Target, a surface antigen from Intrasporangiaceae: MCRGLGLGSSASAVCSAVRSLFGPLSIGGYRAGDSGDHGAGKAADIMVDNFAEGDAIAAFVMAHAGELNVKYVIWKQRIWHPGGGWKAMADRGSPTQNHYDHVHVSVN

Starting nanobody (VHH), numbered sequentially along the chain: QLQLVESGGGLVQAGGSLRLSCTASGSITSQGWFRQGPGKEREFVAYIDVSGSTTYYADSVKGRFTISRDNAKNTLYLQMNSLKSEDTAVYYCAAITRGNIGEAVWGKGTRVTVSS

Folding the sequences together gives this model.
Amino acid sequence: MCRGLGLGSSASAVCSAVRSLFGPLSIGGYRAGDSGDHGAGKAADIMVDNFAEGDAIAAFVMAHAGELNVKYVIWKQRIWHPGGGWKAMADRGSPTQNHYDHVHVSVN
Amino acid sequence: QLQLVESGGGLVQAGGSLRLSCTASGSITSQGWFRQGPGKEREFVAYIDVSGSTTYYADSVKGRFTISRDNAKNTLYLQMNSLKSEDTAVYYCAAITRGNIGEAVWGKGTRVTVSS
Repeated sequence: MCRGLGLGSSASAVCSAVRSLFGPLSIGGYRAGDSGDHGAGKAADIMVDNFAEGDAIAAFVMAHAGELNVKYVIWKQRIWHPGGGWKAMADRGSPTQNHYDHVHVSVN
Repeated sequence: QLQLVESGGGLVQAGGSLRLSCTASGSITSQGWFRQGPGKEREFVAYIDVSGSTTYYADSVKGRFTISRDNAKNTLYLQMNSLKSEDTAVYYCAAITRGNIGEAVWGKGTRVTVSS
């Protein structure tokens, strides 16, 4: 149930899957004017209050990446692509920019 | 259609232990335990991945609760030790079926009451 979020079909499926299992989490991600996946409705930002929940959500999305059409996941300053492992990302200067308060999911 | 049946809830004294069970009628991939306390929103308790080997716990239960799975019995467990009054809630198991990831199946819940 991800109506009104501006997400395309694959990103909405991520939102629905996560909310169905983990409850009514704050999920966003559409950003008008953004040149990347957020602007195209192909990214979901899943807000979390703690690392354990974020770890579980990321693991869930990764375990179902094929079914959810996942391109990549960013969580705790690391990026994951299907078929690969977690890779460290450069420090972007804040916990929010480094994805310590949300799980980012981009879809194909 | 997948069904999930929780059992093992009840009244227990603070410091005590309970084991919850969740038996699935069919094949499942991802699953977890959630709870809803009086006047509160439903919250994440524990998650076990499709492999059965990777587990995650809410900070409020870490070190006291253990999630596990018996794949031969299609049964998910939550061992709850050192129970506190704050653990009083209806506990739900939830699971994703293969091919229907957008809609998790939830049990009806089992009530746990921790008396002080």

All structures and binding outcomes below were computed, and none was checked by experiment.

## Design 1

Relative to the starting nanobody, p.Tyr47Phe with p.Ala94Leu was predicted to strongly disfavor complex formation. Binder Tyr47 had rested against target Phe22, Ala56 and Phe60, while Ala94 grazed target Leu21. The variant had no reliable pose, so the lost hydroxyl and the added bulk both remained possible causes.

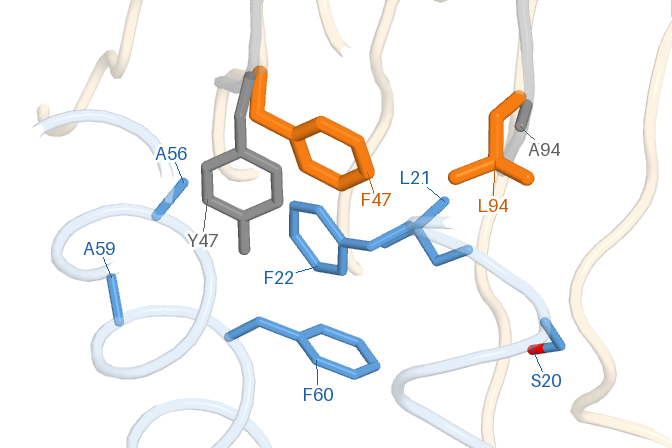
Changes p.Tyr47Phe and p.Ala94Leu laid onto the earlier pose, with old side chains gray, new ones orange, and target residues including Leu21, Phe22 and Phe60 blue. In every panel, a dashed line is a polar contact in that particular model; only those that persist from model to model count as bonds in the text.

## Design 2

The expected effect of p.Tyr56Gly on affinity was detrimental. The binder's ring had covered Asp55, Ala56 and Ala59 on a target helix, and glycine kept no steady contact. Losing that cover probably explained the decline.

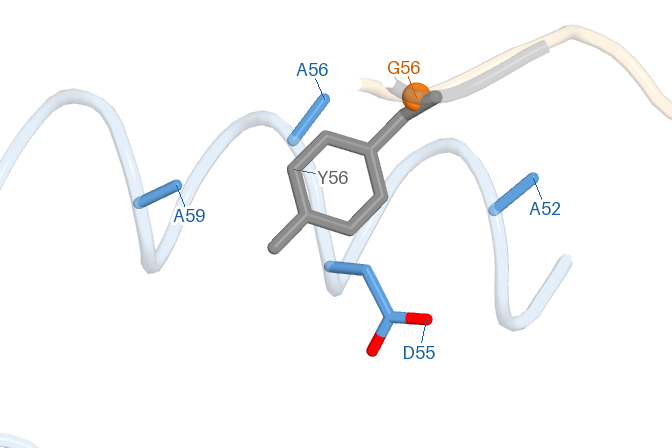
Change p.Tyr56Gly beside target Asp55, Ala56 and Ala59.

## Design 3

Predicted affinity for the p.Thr29Ser, p.Ser30Val variant went down. Binder residue 29 only brushed target His64 in either form. Val30 lay against target Phe60 and His64 but lacked serine's hydrogen bond to the histidine, suggesting that nonpolar contact was a poor substitute.

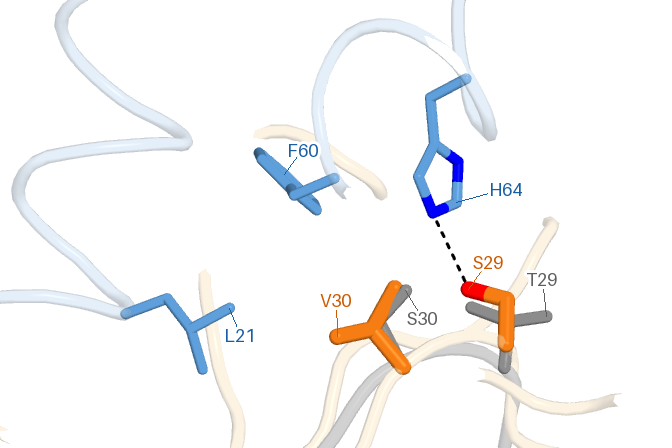
Changes p.Ser30Val and p.Thr29Ser near target Phe60 and His64.

## Design 4

Once given p.Ile96Phe and p.Gly99Asn, the nanobody was expected to bind far less strongly. Binder Ile96 had leaned on target Phe60, and Gly99 had skimmed target Glu67. No dependable pose emerged; crowding by the new ring or lost glycine flexibility could have been responsible.

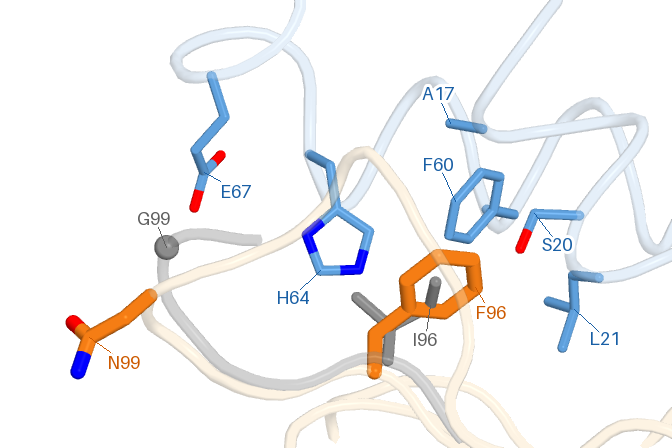
Changes p.Ile96Phe and p.Gly99Asn near target Phe60 and Glu67.

## Design 5

As a variant of the starting nanobody, p.Tyr47Thr with p.Ile101Trp was modelled as about equally effective, and it was not kept. Binder Thr47 traded tyrosine's packing for a hydrogen bond to target His64. Ile101 had contacted target Ala17, Phe60, His64 and Leu68; Trp101 met Ala13, Ala17, Glu67 and Leu68, with a backbone hydrogen bond to target Ser20.

The pose shifted, adding contacts with target Ala59, Met62 and Ala63. Binder Ser30 left target Phe60, and binder Ala104 and Trp106 lost their hydrogen bonds to target Ser20. Gains and losses apparently cancelled.

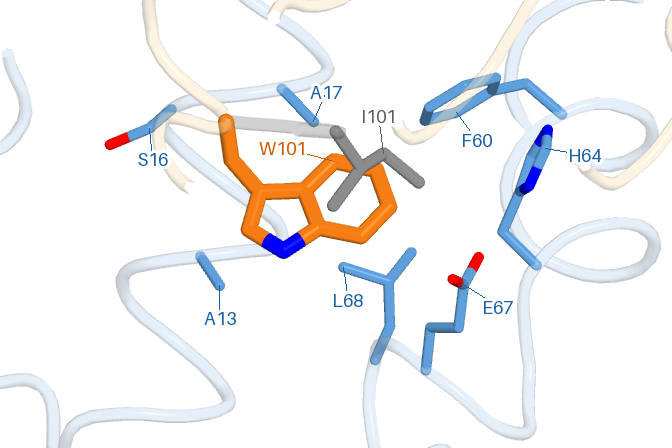
Change p.Ile101Trp among target Ala13, Ala17, Glu67 and Leu68.

## Design 6

Compared with the starting nanobody, p.Ile96Thr was predicted to favor complex formation, and this variant became the working design. Threonine preserved the contact with target Phe60, while binder Gly99 and Asn100 gained backbone hydrogen bonds to target Glu67. The smaller, still branched side chain may have let the loop settle against the helix.

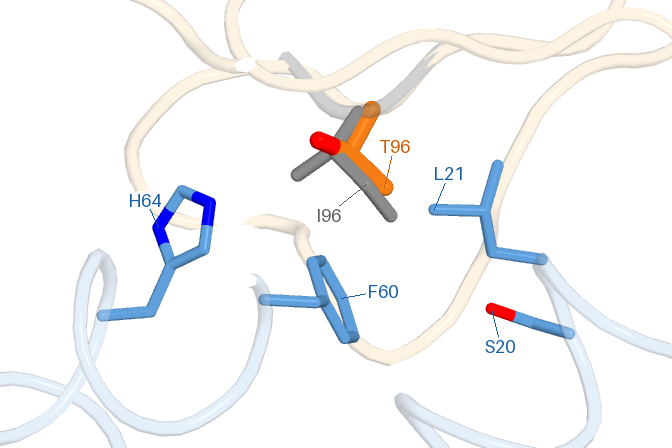
Change p.Ile96Thr beside target Leu21 and Phe60.

## Design 7

The computed effect of p.Ser30Glu with p.Glu103Asp on affinity was beneficial, and both were carried forward. Binder Glu30 kept the contact with target Phe60 and the hydrogen bond to His64, and now also lay along that histidine. Residue 103 still only grazed target Ser20. Binder Thr96 gained target Leu21, although the backbone bonds from residues 99 and 100 to target Glu67 disappeared. Glutamate's longer reach was a plausible contributor, but neither change was tested alone.

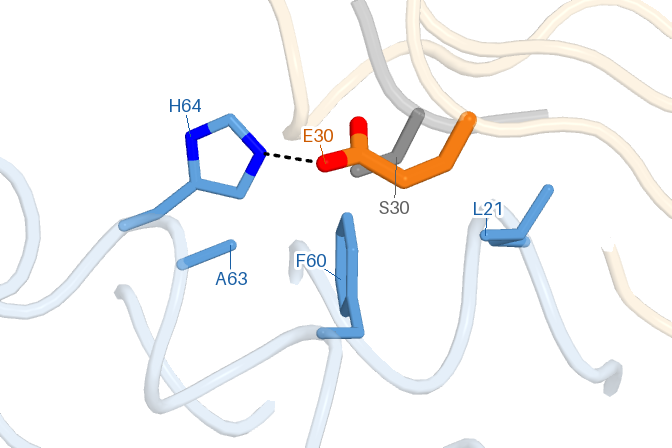
Change p.Ser30Glu beside target Phe60 and His64.

## Design 8

Predicted affinity for the p.Ala95Tyr, p.Ala104Ile variant fell sharply. Binder Ala95 had lightly touched target Leu21, while Ala104 sat against target Ser20 and Leu21 and made a backbone hydrogen bond to Ser20. The variant could not be placed with confidence, perhaps because one or both larger side chains lacked room.

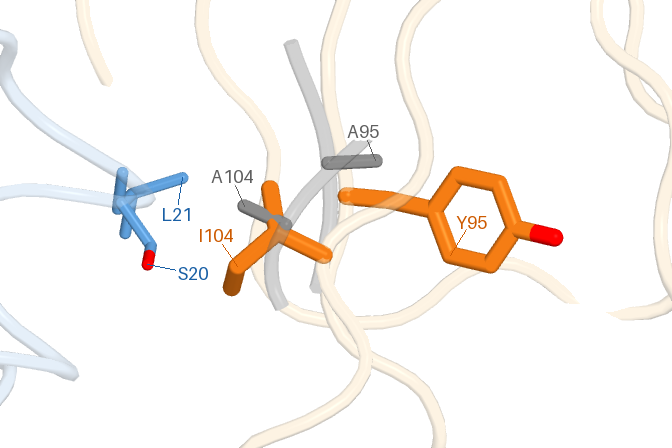
Changes p.Ala104Ile and p.Ala95Tyr near target Ser20 and Leu21.

## Design 9

With p.Tyr56Phe and p.Gly102Arg, the working design was expected to bind about as strongly as before, and neither was retained. Binder Phe56 matched tyrosine's contacts with target Asp55 and Ala56, suggesting that the hydroxyl was dispensable. Arg102 rested on target Ala13, Ser16 and Ala17, a helix that glycine had only brushed, without net benefit.

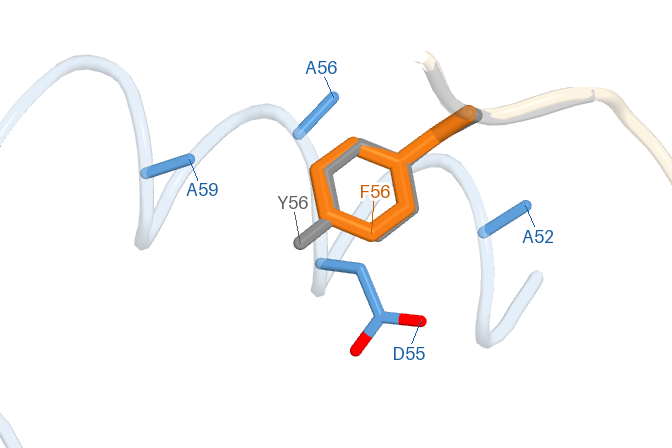
Change p.Tyr56Phe beside target Asp55 and Ala56.

## Design 10

The variant combining p.Tyr47Trp, p.Thr96Phe and p.Gly102Leu was modelled as a much weaker binder than the working design. It had no trustworthy pose. Binder Tyr47 and Thr96 had both contacted target Phe60, so enlarging them may have overfilled that region, though the part played by Leu102 could not be separated.

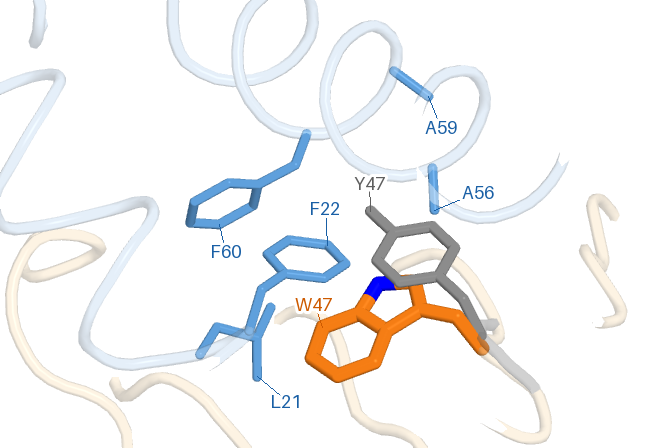
Change p.Tyr47Trp laid onto the earlier pose near target Phe22, Ala56 and Phe60.

## Design 11

Relative to the working design, p.Tyr56Arg with p.Asp103Gly was predicted to disfavor complex formation. Binder Arg56 still contacted target Asp55 and Ala56, but no salt bridge appeared. Residue 103 stayed marginal to target Ser20, and binder Gly102 gained a backbone hydrogen bond to that serine. These contacts did not explain the decline.

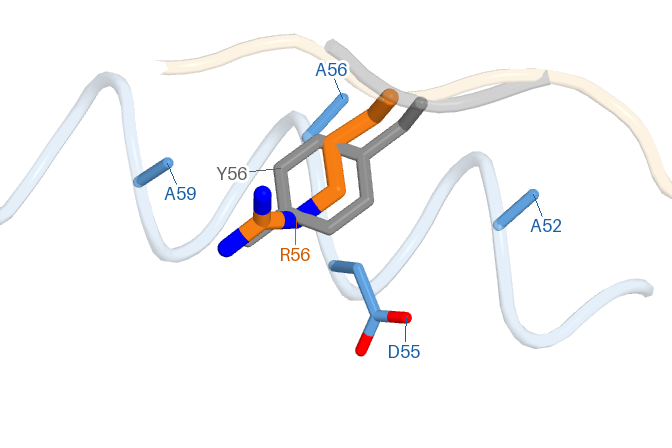
Change p.Tyr56Arg beside target Asp55 and Ala56.

## Design 12

The expected effect of p.Tyr47Lys with p.Tyr56Val on affinity was severely detrimental. The two binder rings had together covered target Phe22, Asp55, Ala56 and Phe60, and no convincing pose remained. Lysine would have brought charge to a nonpolar patch, and valine may have been too short to reach the helix.

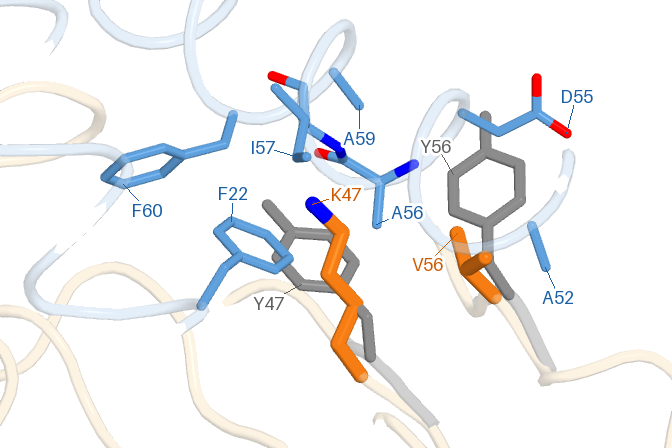
Changes p.Tyr47Lys and p.Tyr56Val laid onto the earlier pose near target Phe22, Asp55, Ala56 and Phe60.

## Design 13

Predicted affinity for the p.Glu30Leu, p.Ile101Gly, p.Gly102His variant dropped steeply. Binder Glu30 had hydrogen-bonded to target His64, Ile101 had spanned target Ala17, Phe60, His64, Glu67 and Leu68, and Gly102 had made little contact. With no reliable pose, the missing polar group and isoleucine side chain were only likely explanations.

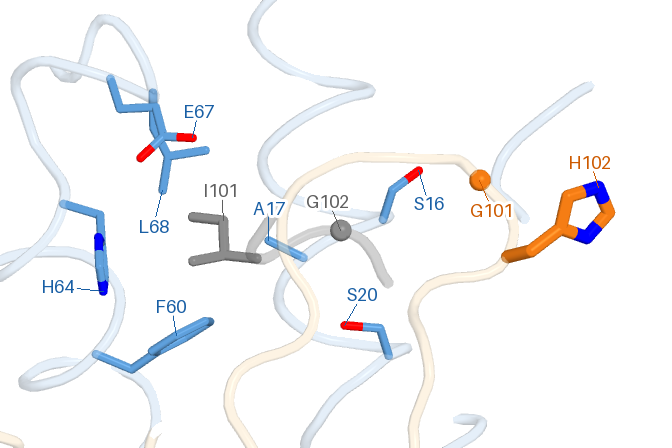
Changes p.Ile101Gly and p.Gly102His laid onto the earlier pose near target Ala17, Ser20 and Leu68.

## Design 14

After p.Glu30Phe and p.Ala94Tyr, the nanobody was expected to bind much less strongly. Its placement became uncertain. Phenylalanine could not supply glutamate's hydrogen bond to target His64, and tyrosine added bulk near target Leu21, as leucine had in design 1. Either might have disrupted the fit.

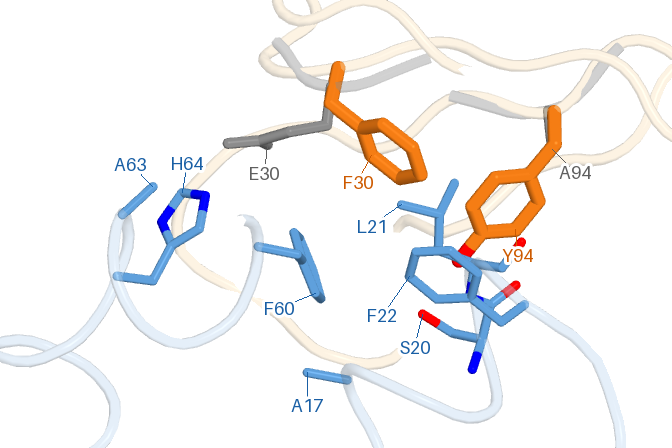
Changes p.Glu30Phe and p.Ala94Tyr laid onto the earlier pose near target Leu21, Phe60 and His64.

## Design 15

As a variant of the working design, p.Val50Ala with p.Gly99Glu and p.Gly102Leu was modelled as a stronger binder, and all three were kept. Binder Ala50 and Glu99 made no steady target contact. Leu102 replaced glycine's glancing touch with packing against target Ala13 and Ala17, while binder Ile101 lost target Phe60. Leucine's nonpolar match to the alanines offered the simplest explanation, although it was never isolated and had not rescued design 10.

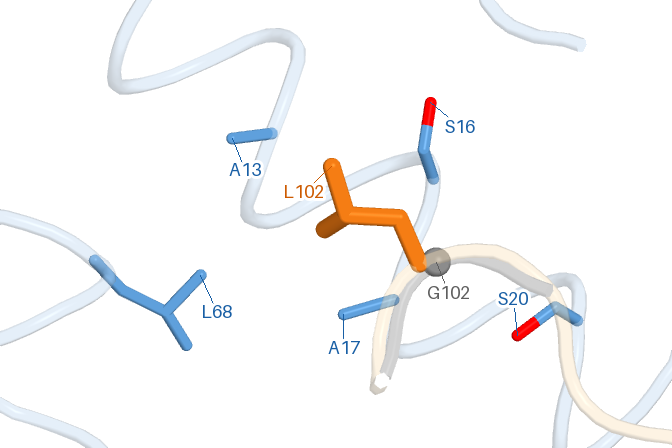
Change p.Gly102Leu beside target Ala13, Ser16 and Ala17.

## Design 16

Against the working design, p.Asp49Asn with p.Ser51Asp was predicted to leave complex formation essentially unaffected, and the pair was dropped. Neither binder position held a steady target contact before or after, which probably explained why moving the charge mattered little.

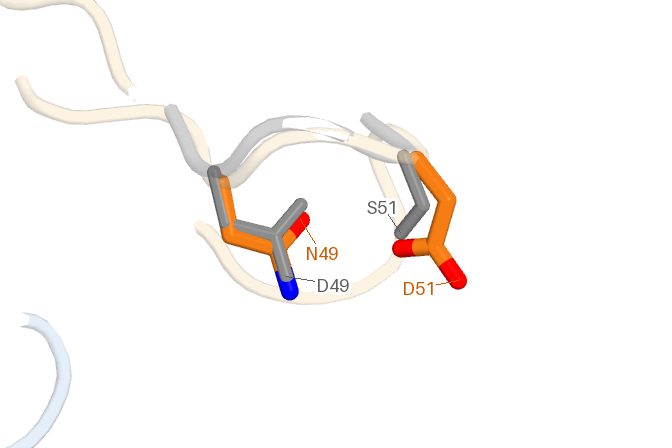
Changes p.Asp49Asn and p.Ser51Asp, with no target residue close enough to draw.

## Final design

Design 15 was the best overall, with a confidently modelled interface and far better predicted binding than the start. It carried p.Ser30Glu, p.Val50Ala, p.Ile96Thr, p.Gly99Glu, p.Gly102Leu and p.Glu103Asp.

Final sequence: QLQLVESGGGLVQAGGSLRLSCTASGSITEQGWFRQGPGKEREFVAYIDASGSTTYYADSVKGRFTISRDNAKNTLYLQMNSLKSEDTAVYYCAATTRENILDAVWGKGTRVTVSS

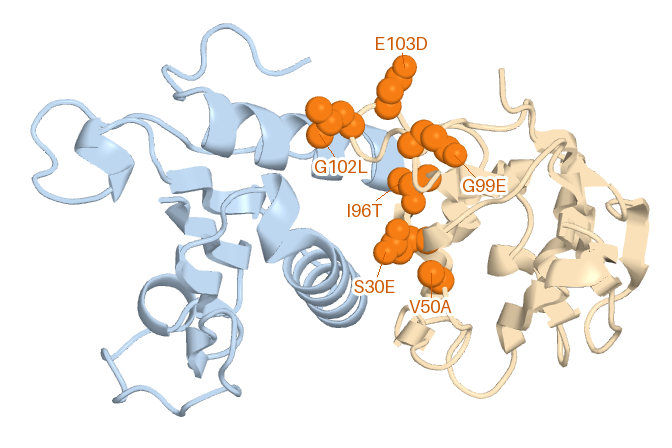
The final complex, with the target pale blue, the binder pale orange and side chains differing from the start as orange spheres.

## What the predictions favored

The predictions favored aromatic cover for the largely nonpolar surface around target Leu21, Phe22, Ala56 and Phe60. Binder Phe34 and Phe44, never varied, supplied it alongside Tyr47 and Tyr56. Phenylalanine appeared acceptable at 56, whereas the only tolerated replacement at 47, threonine, came with Trp101 and a shifted pose.

Around that core, the favored binder had a hydrogen-bonding side chain at 30 for target His64, a compact threonine at 96, and hydrophobic residues at 101 and 102 for target Ala13, Ala17 and Leu68. Binder Ala104 and Trp106 held target Ser20 through hydrogen bonds.

The predictions argued against removing the ring at binder position 56. On the less certain evidence of combined changes, they also disfavored nonpolar residues at 30, lysine or tryptophan at 47, glycine at 101, and extra bulk at 94, 95, 96 or 104.